Side-chain replacements in a nanobody designed against ribonuclease VapC

A histidine on one helix of ribonuclease VapC, flanked by a tryptophan and a leucine, marks the site considered here. The target protein comes from the Terrabacteria group, and the binder is a nanobody (VHH).

Target sequence: MTSAREVLVIDASAVVAALVDTSSRGSWAEHLLLHPLAAPHLLDVEVTSSLRRAVATGALPPAAAADALDRFDELSIDRFPFRPFSTRIWSLRSAVSSYDAWYVAVAEALGAPLATLDRRLAGSPGPRCEFLVP

Starting nanobody: EVQLVESGGGLVQPGGSLRLSCTTSTSLDNIAVAGWYRQAPGKQRELVASIIKGRMIAYADSMKGRFTISRDNARNTVFLEMNNLTTEDTAVYYCNALVELGYGEYQDYWGQGTQVTVSS

The predicted pose of the binder on its target:
Amino acid sequence: MTSAREVLVIDASAVVAALVDTSSRGSWAEHLLLHPLAAPHLLDVEVTSSLRRAVATGALPPAAAADALDRFDELSIDRFPFRPFSTRIWSLRSAVSSYDAWYVAVAEALGAPLATLDRRLAGSPGPRCEFLVP
Amino acid sequence: EVQLVESGGGLVQPGGSLRLSCTTSTSLDNIAVAGWYRQAPGKQRELVASIIKGRMIAYADSMKGRFTISRDNARNTVFLEMNNLTTEDTAVYYCNALVELGYGEYQDYWGQGTQVTVSS
């Protein structure tokens, strides 16, 4: 009981910022990575897709994206499947997208904050989790 | 302009303790995230301790059990208590704060650093 670290559910916006963003948003997100992390399995697809887009548009060199993927693979993130949360995700359908609802449902089940750069999600009615935004 | 001033560094024997202080020129209520980084000679700066929203505390794995981050709002001060130090802890320690500017914007501030030297 010597560590007081709190588990965070983390979404792709925060992960990508921690890995590649050199602005203050990236600095904020780096602090999240010291915590125990959890996410839906969706996280892997979303991070990969974000980095693919950044390369395709020229925003990020291919070598930097490859390095970011290697660093992402080194993060210890507990992943959660969809099926246990399907009822809660559906119940949130009028307030948030099903993509976001999966993160929300995991956060609610763990009693953990959902860390995100998306302030609109953080302000949505329906979610019962705390949000952690910059 | 926010200023961060570190103090409390120095020379200590292995197994010893130090308490670093970071005094800010702004209220801690304006700080979204505060942390301590360190940089050993020839190495990259690394984040070692963090406190988010004044309550969510975490440490790099190599520090677990030995370091404690805390804050005193009345003195606008963030602390890093370091115990059971080893020669591997020798570095310049920097205080970092992300200060809220409003409307989802914030600015990153750094202190000048304080030297910690652990030698036998």
């Amino acid at each position: 009981m010597t560590s007081a670290r709190e588990v965070l559910v983390i979404d792709a916006s925060a992960v990508v910022a921690a890995l590649v963003d050199t602005s203050s948003r990236g600095s904020w997100a780096e602090h999240l990575l010291l915590h125990p992390l959890a996410a839906p399995h969706l996280l892997d697809v979303e991070v990969t897709s974000s980095l693919r887009r950044a390369v395709a548009t020229g925003a990020l060199p291919p070598a930097a994206a490859a390095d970011a993927l290697d660093r992402f693979d080194e993060l210890s993130i507990d992943r959660f499947p969809f099926r246990p949360f399907s009822t809660r995700i559906w119940s949130l359908r009028s307030a948030v997208s099903s993509y976001d609802a999966w993160y929300v449902a995991v956060a609610e089940a763990l009693g953990a904050p959902l860390a995100t750069l998306d302030r609109r999600l953080a302000g949505s009615p329906g979610p019962r989790c705390e949000f952690l935004v910059p | 302009e926010v200023q961060l001033v570190e103090s409390g560094g120095g020379l200590v024997q292995p197994g010893g303790s130090l308490r670093l202080s970071c005094t800010t020129s702004t209220s801690l209520d304006n700080i979204a995230v505060a942390g301590w980084y360190r940089q050993a000679p020839g190495k990259q700066r690394e984040l070692v301790a963090s406190i988010i929203k004044g309550r969510m505390i975490a440490y790099a794995d190599s520090m677990k059990g030995r370091f404690t981050i805390s804050r005193d709002n009345a003195r606008n001060t963030v602390f890093l208590e370091m115990n059971n130090l080893t020669t591997e802890d020798t570095a310049v320690y920097y205080c970092n704060a992300l200060v809220e500017l409003g409307y989802g914007e914030y600015q990153d501030y750094w202190g000048q650093g304080t030297q910690v030297t652990v030698s036998s």

Numbering runs sequentially along each chain rather than by an antibody scheme. In the starting complex that histidine, target H31, forms hydrogen bonds with binder S50 and N96 and lies against binder V33, L47 and I52. All structures and changes in binding are computed, and none is measured in the laboratory. Each candidate is built from and compared with the incumbent, the best design up to that point. Replacements always refer to the binder.

1. G35D/R55I/D108Y is predicted to be a large regression from the starting design. The complex cannot be placed reliably, so the new contacts are unknown. Isoleucine cannot keep the salt bridges from R55 in CDR2 to target E6 and E130. The candidate also adds charge at a CDR1 glycine grazing target H31, and a ring where D108 in CDR3 hydrogen-bonds to target S27. Any of these could be responsible.

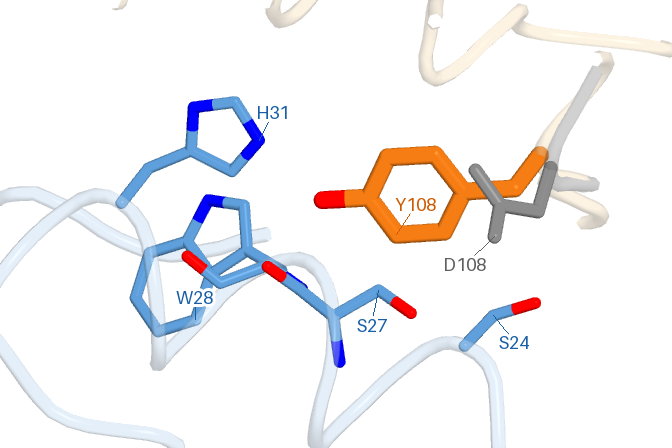
D108Y laid onto the earlier pose, with the old side chain in gray, the new one in orange and target S24, S27, W28 and H31 in blue. Dashes in these pictures mark polar contacts in a single prediction; the text follows the consensus of the predictions, so the two can differ.

2. The G35S/I52L/G104I variant is expected to bind far more weakly than the incumbent, and its pose is uncertain. I52 in CDR2 rests on target H31 and L132, where leucine would offer the same volume in another shape. G104 in CDR3 has no stable contact, although replacing either glycine could strain the nanobody's backbone.

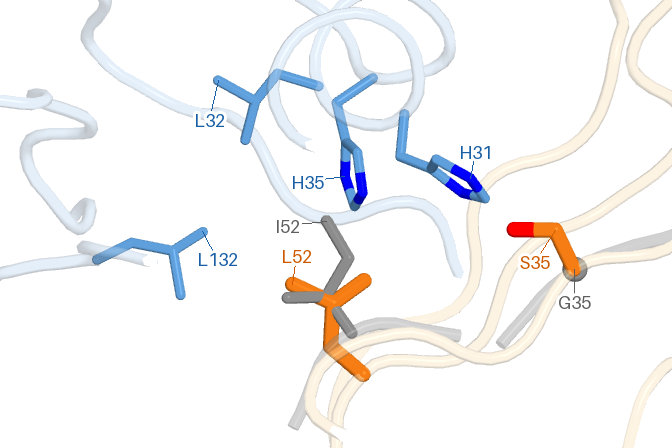
I52L and G35S laid onto the earlier pose, with target H31, L32, H35 and L132.

3. For G35N/I57P/D108F, the computed consequence is a loss in complex formation, again without a dependable pose. Phenylalanine cannot hydrogen-bond to target S27, and proline may distort CDR2 where I57 skims target A4, R5 and H35. All three substitutes for G35 have now accompanied a decline, which suggests little room beside target H31 without proving it.

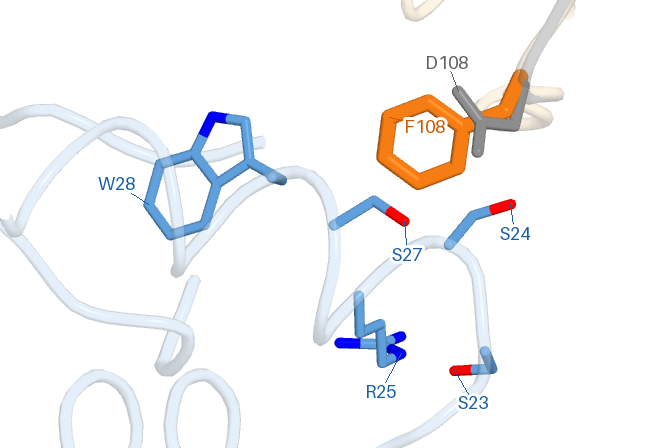
D108F laid onto the earlier pose, near target S24, S27 and W28.

4. Per the model, V33L/S50Y probably impairs recognition severely, leaving no trustworthy pose. V33 in CDR1 sits against target W28 and H31, and S50 in CDR2 both touches and hydrogen-bonds to that histidine. Enlarging the two together plausibly crowds it.

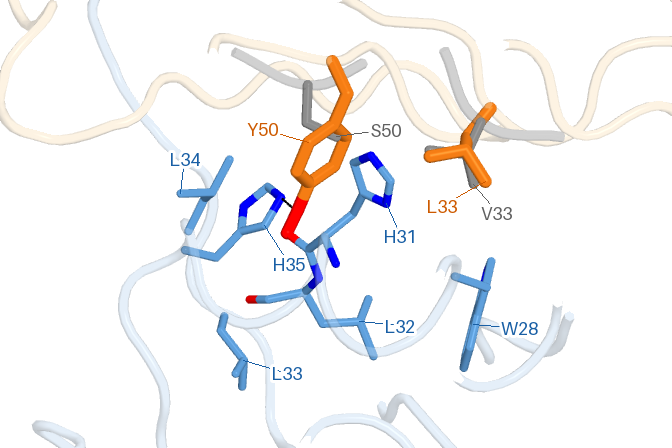
S50Y and V33L, with target W28, H31, L34 and H35.

5. L98F/D108T is predicted to be a large improvement and becomes the incumbent. In CDR3, F98 extends the leucine's contact with target W28 to target S27, while T108 gives up the hydrogen bond to target S27 and settles against target S24. Binder S50 and I52 gain contacts with target H35, whereas binder M56 loses target L132 and binder D61 loses its salt bridge to target R5. A broader nonpolar face and one less charge may suit this uncharged patch, but the two effects cannot be separated.

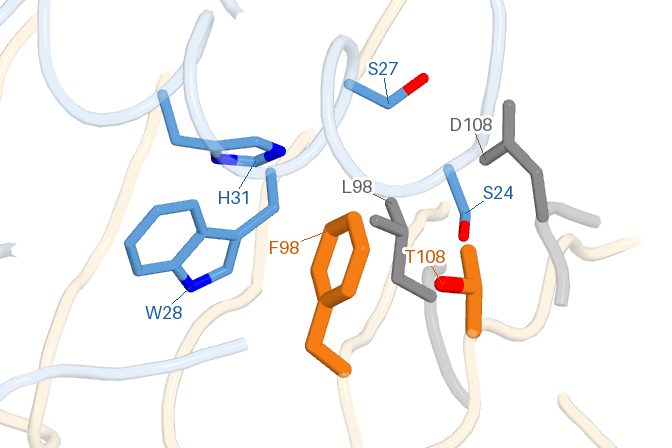
L98F and D108T, with target S24, S27, W28 and H31.

6. The M56F/F98V/E100Q variant is predicted to bind more strongly than the incumbent, and it is carried forward. In CDR2, M56 meets target E6 and L8, whereas F56 meets target E6, P113 and L132, a largely nonpolar surface suited to a ring. V98 still reaches target S27 and W28, so those contacts need no aromatic residue. Position 100 has no lasting partner before or after. Binder Y106 gains hydrogen bonds to target S24 and P134, and binder T108 gains one to target S27, although the recent contacts with target H35 lapse.

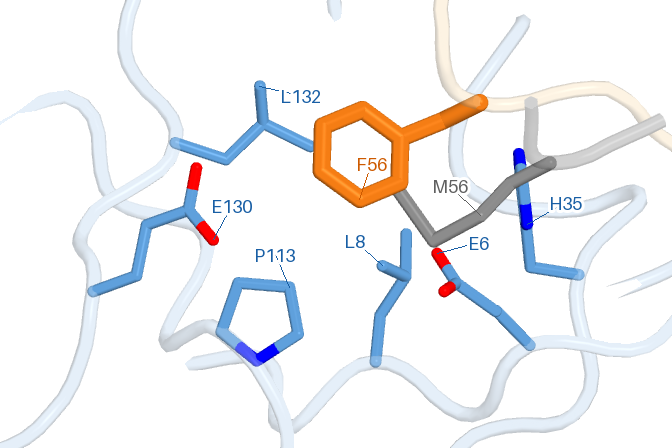
M56F, with target E6, L8, P113 and L132.

7. V33A/Q107E yields a computed gain in complex formation and becomes the incumbent. A33 keeps the valine's contact with target H31 but relinquishes target W28. That tryptophan now hydrogen-bonds to the backbone of binder A32 and touches binder I52, while the backbone of binder T108 bonds to target S24. Position 107 in CDR3 only brushes target S24 in either form. A smaller residue at 33 may let CDR1 approach more closely, though its effect is not isolated.

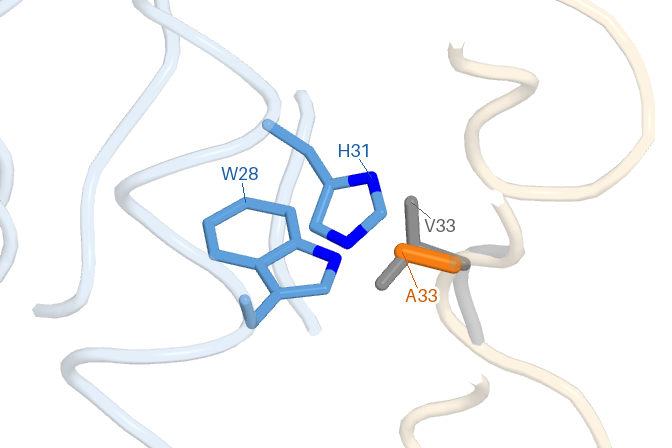
V33A, with target W28 and H31.

8. Per the model, A58Q/N96L probably damages recognition badly, and the pose is unresolved. Leucine cannot reproduce the hydrogen bond from N96 in CDR3 to target H31. Glutamine, meanwhile, brings a long polar chain to the spot where A58 in CDR2 lies against target L34 and H35.

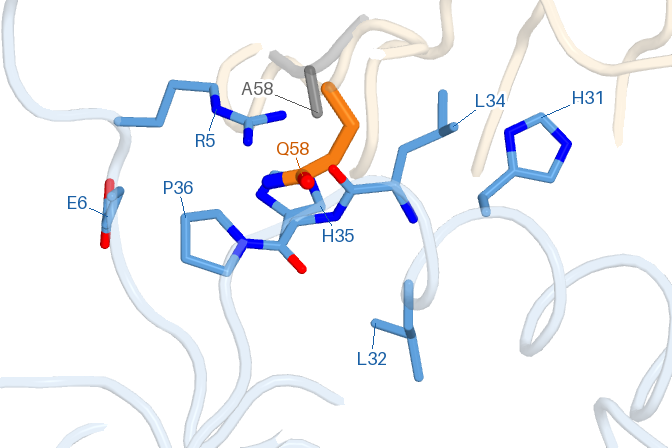
A58Q laid onto the earlier pose, near target R5, L34 and H35.

9. S50Y/G104Q is predicted to be a marked regression, with no reliable placement. G104 makes only glancing contact with target R119, whereas S50 is hydrogen-bonded to target H31. Since tyrosine at 50 also features in candidate 4, its bulk is the likelier cause, although position 104 has figured in a decline too.

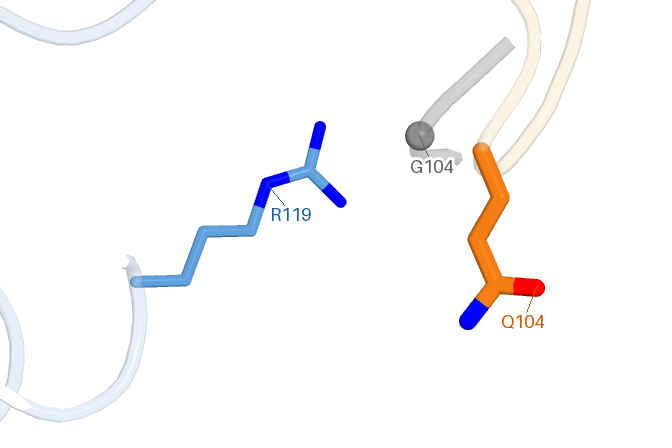
G104Q laid onto the earlier pose, with target R119.

10. The G35D/S50T/R55K variant is expected to bind much more weakly, and its pose is in doubt. Threonine retains a hydroxyl for target H31, and lysine retains the charge that R55 presents to target E130. Their altered shapes may matter, but the return of aspartate at 35 could equally explain the result.

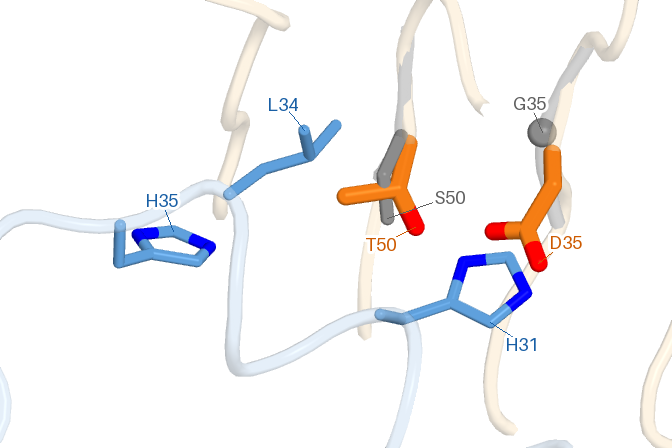
S50T and G35D laid onto the earlier pose, with target H31, L34 and H35.

11. A34L/A58F brings a large computed loss in complex formation. Position 34 in CDR1 remains marginal to target H31. F58 keeps the alanine's contact with target L34 but trades target H35 for target E6 and L8. The nanobody shifts, and its A32 separates from target P134. The ring seems to find room only by displacing the binder, so its new contacts may come at the expense of the overall fit.

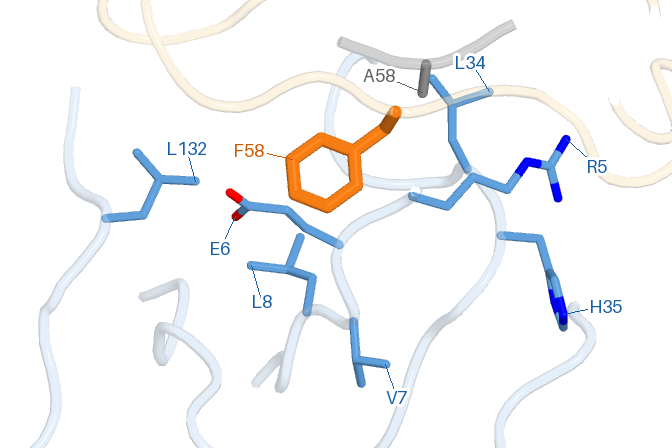
A58F, with target E6, L8, L34 and H35.

12. Per the model, A33Y/A34H/R55H probably impairs recognition greatly, and no credible pose emerges. Two rings replace alanines next to target H31, while a shorter, mostly neutral histidine is unlikely to sustain the salt bridge to target E130. Crowding at 33 would agree with the results for both leucine and alanine there.

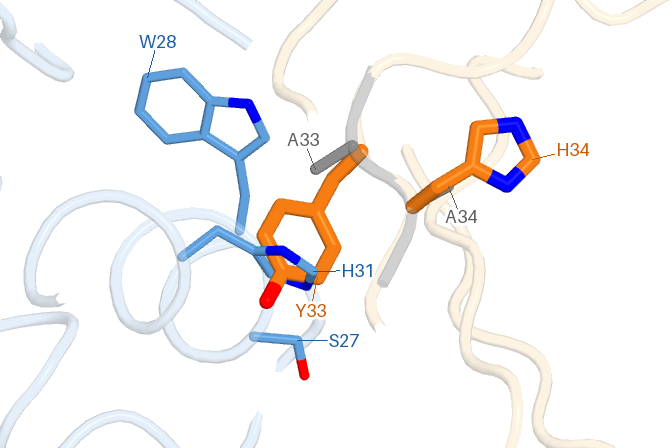
A33Y and A34H laid onto the earlier pose, with target S27, W28 and H31.

13. S50A/A58V/E107D is predicted to be a steep regression, with the pose undetermined. Alanine removes the hydroxyl that bonds to target H31, valine adds branching against target L34 and H35, and aspartate shortens a residue at the fringe of target S24. Smaller and larger substitutes for S50 have both accompanied losses, suggesting that its hydroxyl and its size each matter.

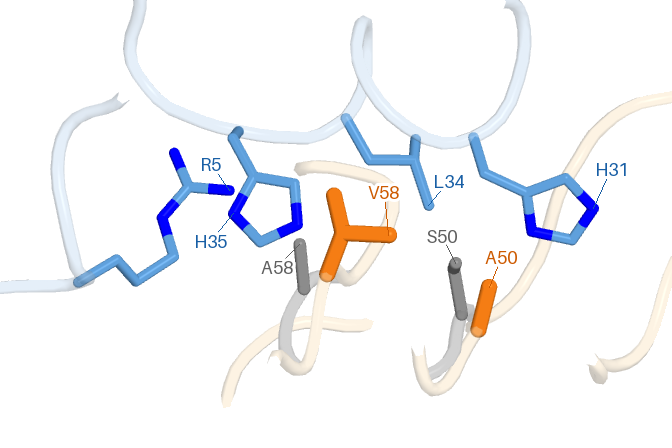
A58V and S50A laid onto the earlier pose, with target R5, H31, L34 and H35.

14. The Y103R/Y106D variant is predicted to bind more weakly than the incumbent. In CDR3, Y106 spans the site, bonding through its backbone to target S24 while its side chain rests on target P134 and bonds to that residue's backbone. D106 adds a bond to target S24 but loses the proline, and R103 loses the tyrosine's faint contact with target R119. Binder Q100 now touches target P134, yet binder A32 and I52 lose their links to target W28, and binder K53 loses its bond to the backbone of target V133. Aspartate appears too short to hold both sides.

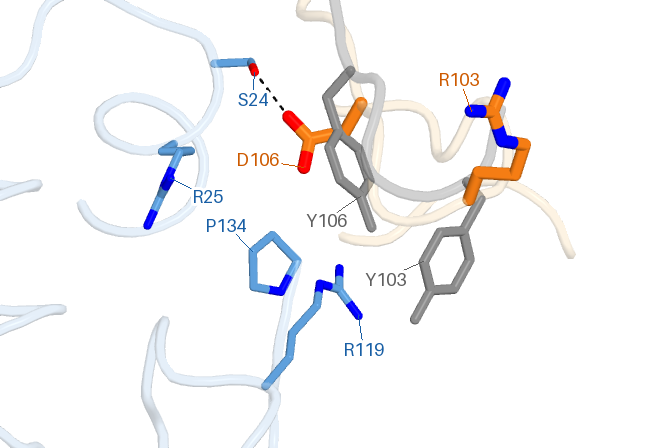
Y106D and Y103R, with target S24, R25, R119 and P134.

15. A34V/F56L makes essentially no computed difference to complex formation, and the incumbent stays. V34, like alanine, scarcely reaches target H31. L56 keeps target E6 and L132 but gives up target P113. Unless the two effects cancel, position 56 accepts an aliphatic side chain and position 34 tolerates modest growth.

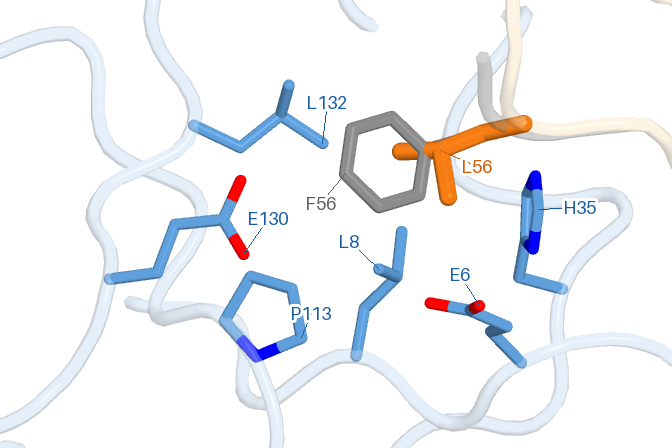
F56L, with target E6, L8, P113 and L132.

16. Per the model, A32G/K53R/Y106D probably impairs recognition. G32 in CDR1 loses the alanine's backbone bond to target W28 and its contact with target P134. R53 in CDR2 preserves the lysine's bonds to the backbone of target V133 and P134 but no longer lies against the proline. D106 again favors target S24 over target P134. Binder I52 also leaves target W28, and binder T108 loses its bonds to target S24. The resemblance to candidate 14 points toward Y106D, although neither tests it alone.

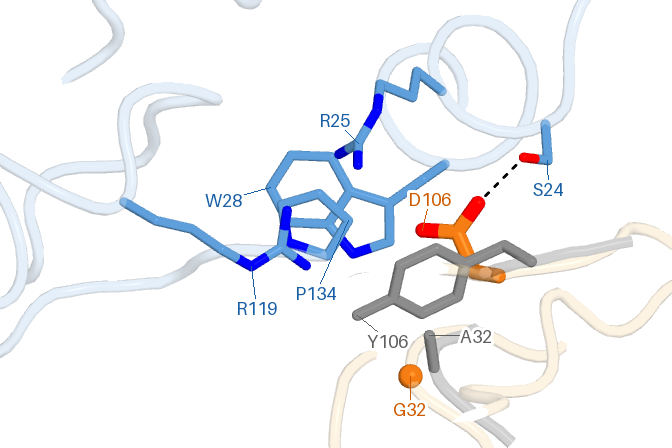
Y106D and A32G, with target S24, W28, R119 and P134.

The best design overall is candidate 7, which differs from the start by V33A/M56F/L98V/E100Q/Q107E/D108T. It is predicted to bind far better than the starting nanobody, through a confidently modelled interface.

Final nanobody: EVQLVESGGGLVQPGGSLRLSCTTSTSLDNIAAAGWYRQAPGKQRELVASIIKGRFIAYADSMKGRFTISRDNARNTVFLEMNNLTTEDTAVYYCNAVVQLGYGEYETYWGQGTQVTVSS

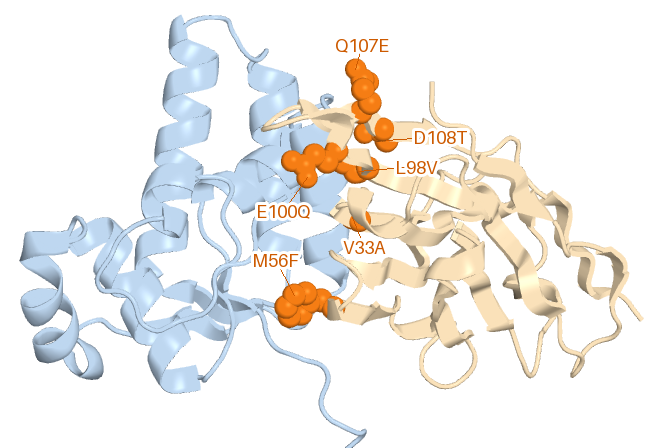
The final complex, with the target in pale blue, the binder in pale orange and the side chains that differ from the start as orange spheres.

The predictions favor a binder that fits closely around target H31, with S50 and N96 supplying hydrogen bonds and the compact A33, G35 and A58 leaving room for its helix. Framework residues of the binder complete this face, with L47 against target H31 and L34, and Y37 bonded to target E30. Nonpolar side chains suit the flanks: isoleucine at 52, valine or phenylalanine at 98 against target W28, and phenylalanine or leucine at 56 against target L132. At the edges, the favored binder holds target P134 with A32, K53 and Y106, pairs R55 with target E130, and offers a small, neutral T108 to target S24 and S27.

The predictions disfavor added bulk at binder positions 33, 35, 50 and 58, rings at 108, aspartate at 106 and the removal of S50, N96 or R55. Because every candidate combines replacements, each of these preferences remains an inference.